# Designing an antibody against 4-oxalocrotonate tautomerase

The target is bacterial 4-oxalocrotonate tautomerase: MTTLNITYNGLSTDVPLERETRLTDADVRRIAVELLAPVQTDTFQHYVVDRFHAPGGGERIYLRPKVPFGA

The starting antibody Fv, numbered sequentially along each chain, is: VH: QVQLVQSGAEVKKPGSSVKVSCKASGGIFSIFVFSWVRQAPGQGLEWMGGINVQSGTANYAQKFQGRVTITADESTSTAYMELSSLRSEDTAVYYCARGARISTSRSYYYYDRINIWGQGTTVTVSS VL: QSALTQPASVSASPGQSITISCTGTSSDIGRYDAVSWYQQHPGKAPKLLIFDVSQRPSGVSHRFSGSKSGNTASLTISGLQAEDEADYYCASSADDDGMVFGTGTKVTVL

Predicted complex (target, then binder):
């Protein structure tokens, strides 16, 4: 099972994907636009996509703002 | 742009069935949930049920349990609602609407952030 | 599931603020932080104003704000304008993977 986590405006939201789905970084950003900011498609252009695999074959994908160095 | 385009208006007799379609374009169909919401003339919005496209699981409001069937076809990106045993009280505008199934650390939400609505389908039930 | 309770109508003059209440139960508003508000002008589909209790989608005026306390959610419209005259509905996620709408409130701008 893949879970997409989106951080926006200080809120973190999990979107559970119940089927095994390969998502590109572009897919991840498109989903975020459709869920959070449907008016502006480039809102997440500068966000970081981080991918992690669970031992059972699942995946977690994080879409989050870039953390400034020294913060 | 994400759009939901519904099938055209229908005139039905009592006791018959109606099946309304809702074709999605411009978005990722499989990751969202689709709700059906109706509005009788001069009345408020009433949630009938919805479907999680990924799981194929439909959930129905108790009032409609047994008369409504909600399905989705991924190959055509189309959701359907079928209402049987029609009565005059079923005269309404029927909307499809796309929301999300999401989770927070506290709970799961099924029909959240319903920000994309179809144009509505008028169903008239008369003798 | 019973509809969430809203006042039938609210009216005020341009520039004033109004608040619309939306009362549910511990099985919906009281349990989930998934309250949304919709604006509907005559003959049109509803439009999302507020989601997740207090979040505004892009393009929705800052004059709209939402909150909740216990089993009651509130929508506040500040600086009331003529175009705000419409019907307003709250909605909440509910137990058993369901959803429930409020009874609706007609806002009249005097």

All structures and binding changes here are computed predictions, not measurements.

Round 1. The heavy chain takes two substitutions: S to R at position 30 and R to K at position 113. S30 grazes target R19, and R113 hydrogen-bonds to target T13. The calculation strongly disfavors the pair and finds no reliable pose. R30 may repel target R19, or lysine may lack arginine's reach. The starting antibody remains the working design.

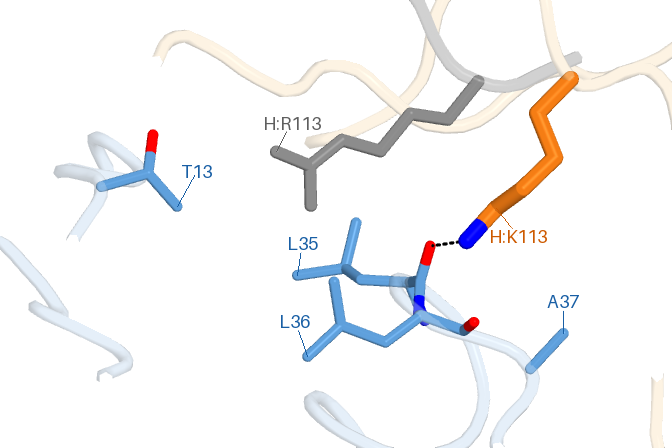
Heavy-chain R to K at position 113 near target T13 and L35, with the old side chain gray, the new orange and target residues blue. The close-ups each come from a single predicted structure, whose polar contacts are dashed; the discussion ignores those that don't recur across predictions.

Round 2. Heavy-chain F to W at position 32 accompanies Q to S at position 54. F32 lies against target E34 and L35, while Q54 touches target L17 and hydrogen-bonds to the backbone of P16, E18 and R19. The modelled interaction gets stronger, and both are kept. W32 additionally reaches target I31, while S54 retains only L17 and the E18 bond. The larger ring may cover the helix's hydrophobic face better, though neither substitution is tested alone.

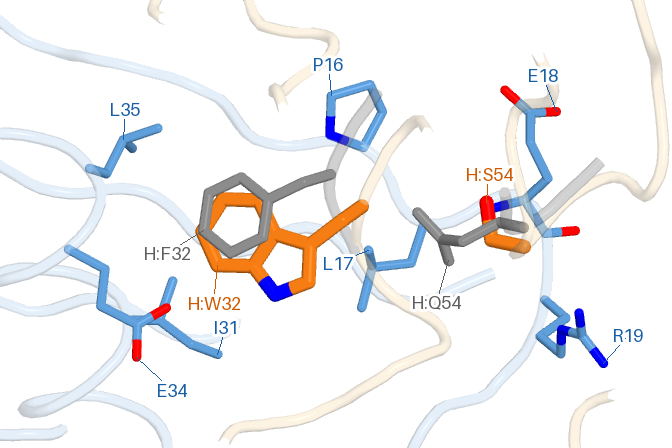
Heavy-chain F to W at 32 and Q to S at 54, with target P16 to R19, I31, E34 and L35.

Round 3. Heavy-chain S54, bonded to the backbone of target E18, and R113, now against target L35, are replaced: S to V at position 54 and R to W at position 113. This is predicted to weaken binding greatly and is discarded. No dependable pose emerges. Valine has no hydroxyl to offer, and tryptophan may be too bulky.

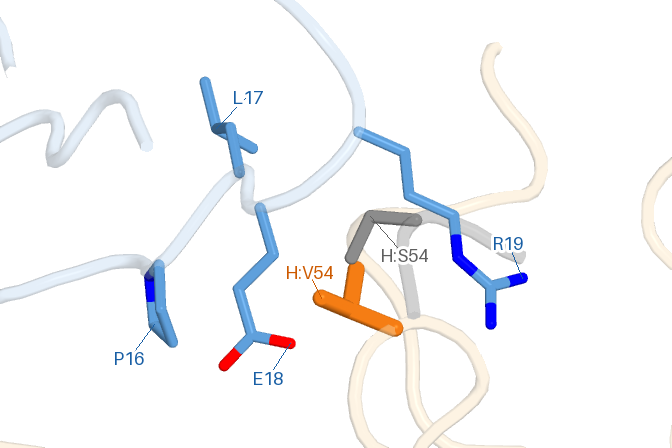
Heavy-chain S to V at 54 beside target P16 to R19.

Round 4. Next come heavy-chain I to V at position 31, which touches target L17 and I31, and S to N at position 54, by target L17 and E18. The calculation favors the pair, which joins the working design. V31 keeps the same hydrophobic partners. N54 adds hydrogen bonds to target T21 and the R19 backbone, so its amide, both donor and acceptor, probably suits this loop.

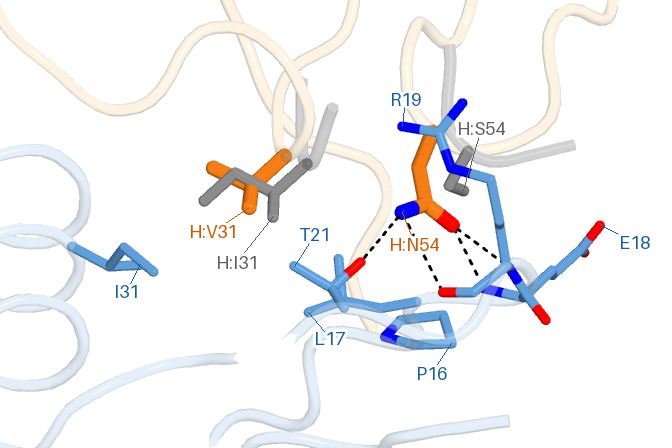
Heavy-chain I to V at 31 and S to N at 54, with target L17 to R19, T21 and I31.

Round 5. The substitutions are heavy-chain I to Y at position 28 and R to H at position 98. I28 rests on target D27 and I31, and R98 forms a salt bridge with target E34. Affinity is expected to fall sharply, so neither stays. The model cannot place the antibody confidently. Histidine, short and mostly neutral, probably cannot sustain the bridge, and tyrosine may crowd the helix.

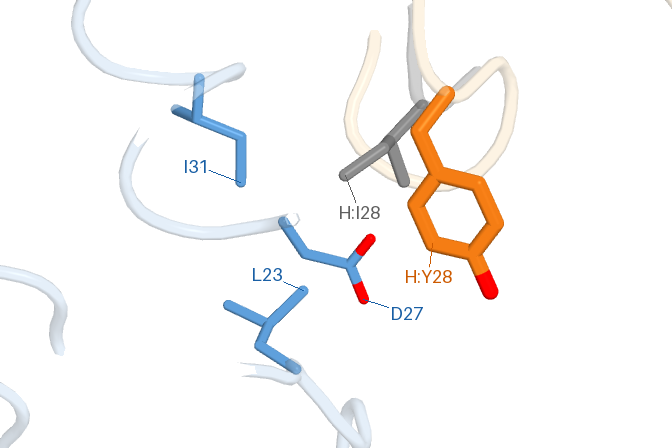
Heavy-chain I to Y at 28, overlaid near target L23, D27 and I31.

Round 6. Heavy-chain R to I at position 98 comes with N to G at position 115. Both old residues hold target E34, by a salt bridge and a bond to its backbone respectively. The pair is predicted to be very harmful and is dropped. The pose changes, with I98 making no lasting contact and G115 just brushing target V39. Losing the polar hold on E34 is the likely cause.

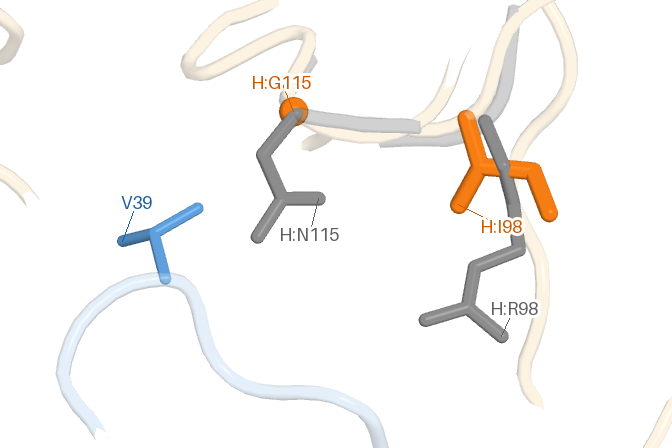
Heavy-chain R to I at 98 and N to G at 115, overlaid near target V39.

Round 7. Heavy-chain Y to R at position 109 is paired with light-chain S to R at position 54. Y109 touches target P16, while the light-chain serine has no stable partner. These are expected to enhance affinity and are carried forward. Neither arginine contacts the target steadily, but heavy-chain T104 now meets target L11, and S105 hydrogen-bonds to the backbone of target S12. The benefit may be indirect, through CDR-H3 settling along this strand.

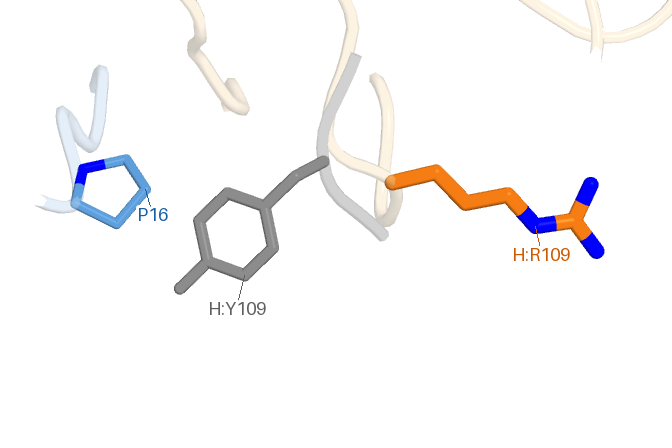
Heavy-chain Y to R at 109 near target P16.

Round 8. The heavy chain receives R to T at position 101 and S to T at position 105. R101 skims target D14 to P16, and S105 bonds to target S12. The modelled interaction gets much weaker, and the working design stands. Neither threonine holds the target, and heavy-chain S103, T104 and Y110 lose their contacts with target D14, L11 and P16. CDR-H3 appears to peel off the strand.

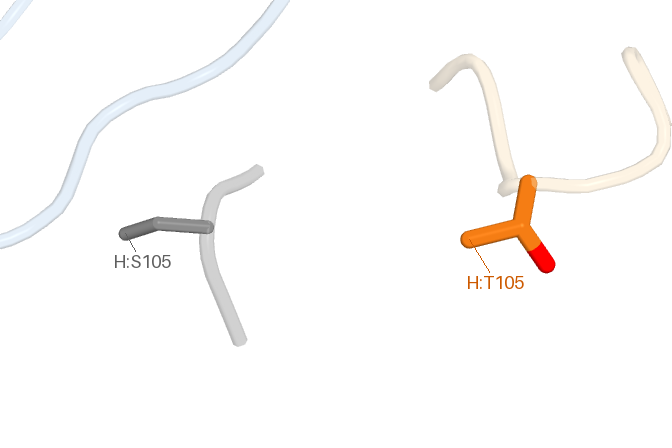
Heavy-chain S to T at 105 in overlay, with no target residue close enough to draw.

Round 9. Heavy-chain V to F at position 31, against target L17 and I31, is combined with S to D at position 105, against target S12. The calculation disfavors them, and neither is kept. F31 additionally reaches target L4 and V15, while D105 keeps the backbone pairing with S12 but loses the side-chain hydrogen bond. That loss, or crowding by the ring, may outweigh the extra packing.

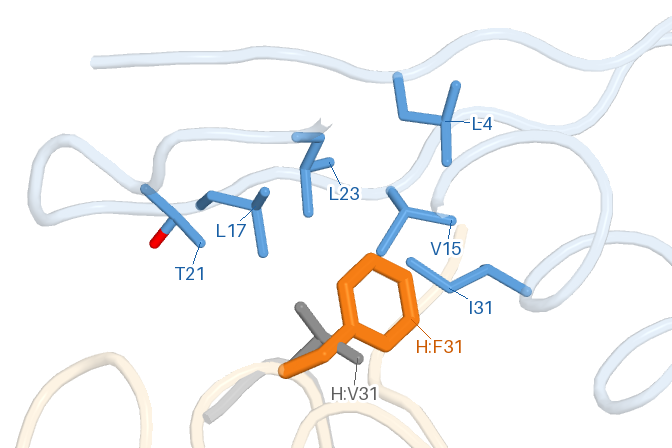
Heavy-chain V to F at 31 among target L4, V15, L17 and I31.

Round 10. Here the heavy chain carries N to V at position 54 and Y to F at position 110. N54 bonds to target E18, R19 and T21, and Y110 leans on target P16. Predicted binding weakens greatly, and the pair is set aside. No trustworthy pose is found. As in round 3, valine cannot supply side-chain hydrogen bonds, although its partner substitution may share the blame.

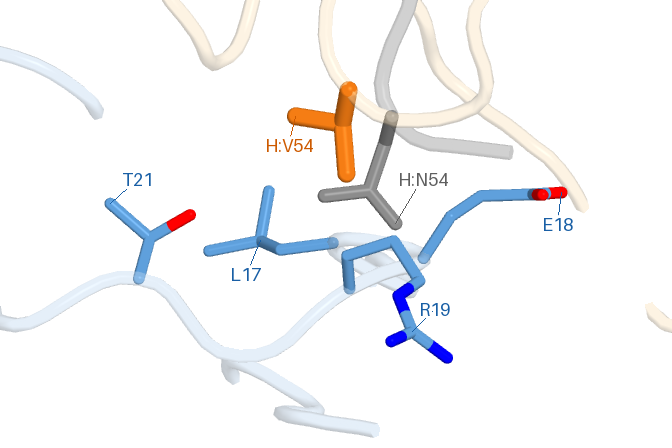
Heavy-chain N to V at 54 beside target L17 to R19 and T21.

Round 11. Heavy-chain W to G at position 32 goes with N to S at position 54. W32 covers target I31 and E34, and N54 holds the target's E18 to T21 loop. The calculation strongly disfavors this variant, which is dropped. Its placement is uncertain. Since serine was tolerated in round 2, removing the ring is the likelier culprit.

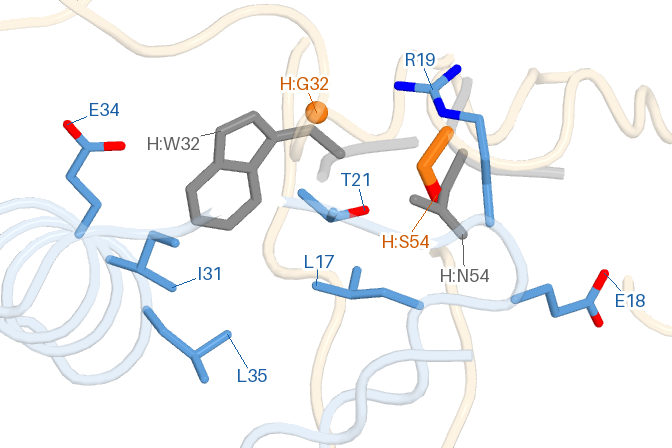
Heavy-chain W to G at 32 and N to S at 54, overlaid near target L17 to R19, I31 and E34.

Round 12. The substitutions are heavy-chain T to L at position 104, which touches target L11, and R to K at position 113, now bonded to the backbone of target L35. They are expected to reduce affinity greatly and are not retained. Again no reliable pose appears. Lysine recurs from round 1, suggesting that arginine's guanidinium matters, though this is never isolated.

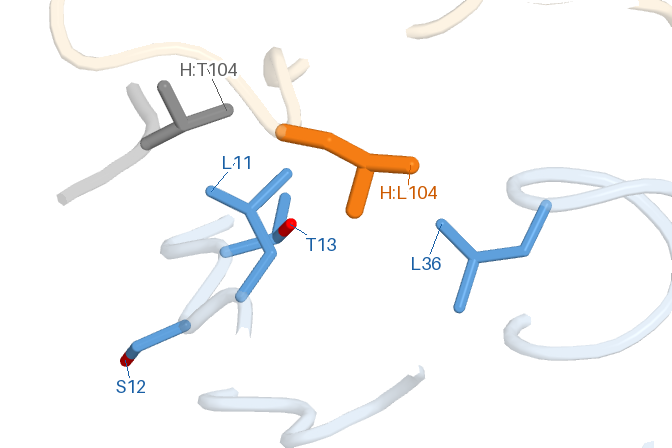
Heavy-chain T to L at 104, overlaid near target L11 to T13 and L36.

Round 13. Heavy-chain N to S at position 54 is tried with S to D at position 105, sites bonded to the target's E18 to T21 loop and S12 respectively. The modelled interaction gets weaker, leaving the working design unchanged. S54 loses the bonds to target R19 and T21, and D105 only grazes S12. Thinner hydrogen bonding at both sites plausibly explains the result.

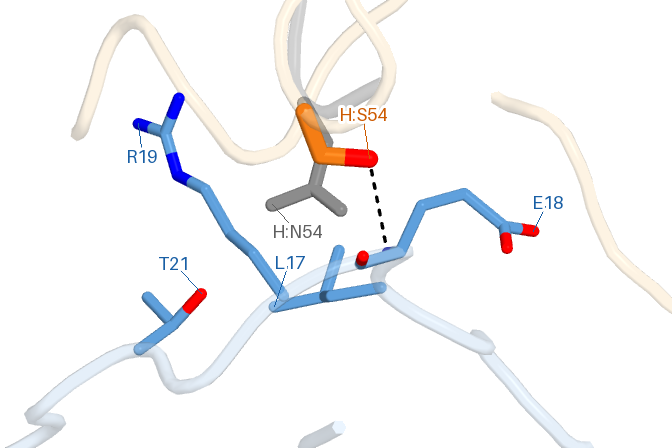
Heavy-chain N to S at 54 beside target L17 to R19 and T21.

Round 14. Heavy-chain I to V at position 28 accompanies S to D at position 55. I28 touches target D27 and I31, and S55 touches target E18. The pair is predicted to be very harmful and is discarded. Both new residues keep those partners, yet heavy-chain T104 and S105 release target L11 and S12. D55 may repel E18, but the local contacts do not explain that distant loss.

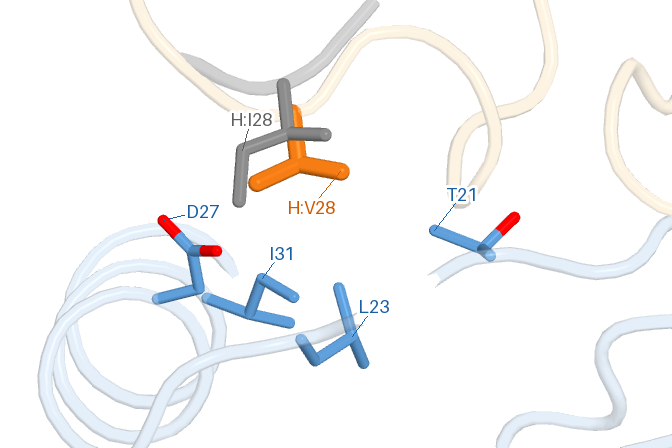
Heavy-chain I to V at 28 near target D27 and I31.

Round 15. Heavy-chain S to Y at position 105 is combined with light-chain S to I at position 58. S105 bonds to target S12, while S58 pairs with the backbone of target A37 and touches V39. This is predicted to weaken binding greatly, so neither is kept. Y105 has no steady partner, I58 shifts its backbone pairing to target L36, and heavy-chain T104 and R106 leave target L11. The bulkier side chains probably displace their loops, and a new salt bridge between heavy-chain R101 and target E18 does not compensate.

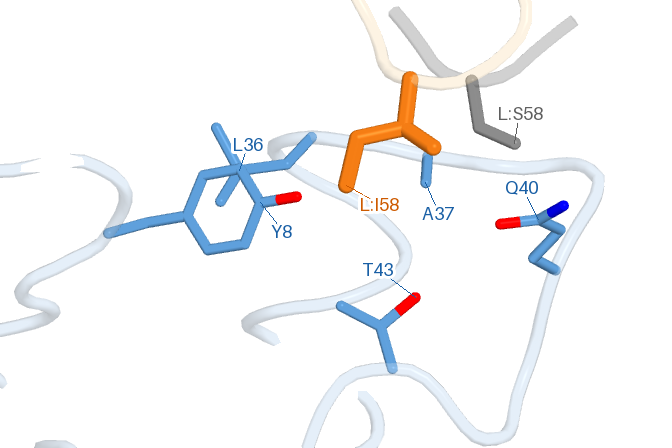
Light-chain S to I at 58, overlaid near target L36 and A37.

The best design dates from round 7, with heavy-chain V31, W32, N54 and R109 and light-chain R54. It is predicted to bind far better than the start, with a moderately confident interface. Its sequence is: VH: QVQLVQSGAEVKKPGSSVKVSCKASGGIFSVWVFSWVRQAPGQGLEWMGGINVNSGTANYAQKFQGRVTITADESTSTAYMELSSLRSEDTAVYYCARGARISTSRSYRYYDRINIWGQGTTVTVSS VL: QSALTQPASVSASPGQSITISCTGTSSDIGRYDAVSWYQQHPGKAPKLLIFDVRQRPSGVSHRFSGSKSGNTASLTISGLQAEDEADYYCASSADDDGMVFGTGTKVTVL

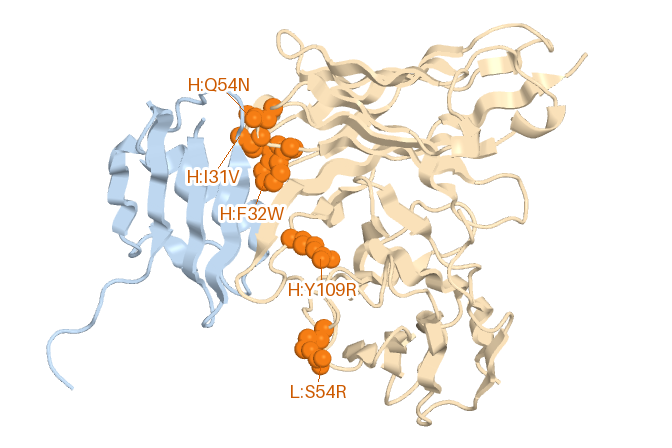
The final complex, with the target pale blue, the antibody pale orange and side chains that differ from the start as orange spheres.

What does this target want? On the hydrophobic surface around target L17 and I31, the predictions favor modest aliphatic side chains at heavy-chain 28 and 31 and a large aromatic at 32. At target E34 they favor heavy-chain R98 for the salt bridge and N115 for backbone bonding, with R113 at neighboring target L35. The target's E18 to T21 loop suits a polar residue at heavy-chain 54, preferably asparagine, while heavy-chain E74 pairs with target R19. Small serines at heavy-chain 103 and 105 and light-chain 58 pair backbone to backbone with target D14, S12 and A37 respectively.

The predictions argue against removing the ring at heavy-chain 32, replacing arginine at 98 or 113, placing valine at 54 or aspartate at 55, and enlarging S105. Because substitutions always come in pairs, each single-position preference remains an inference.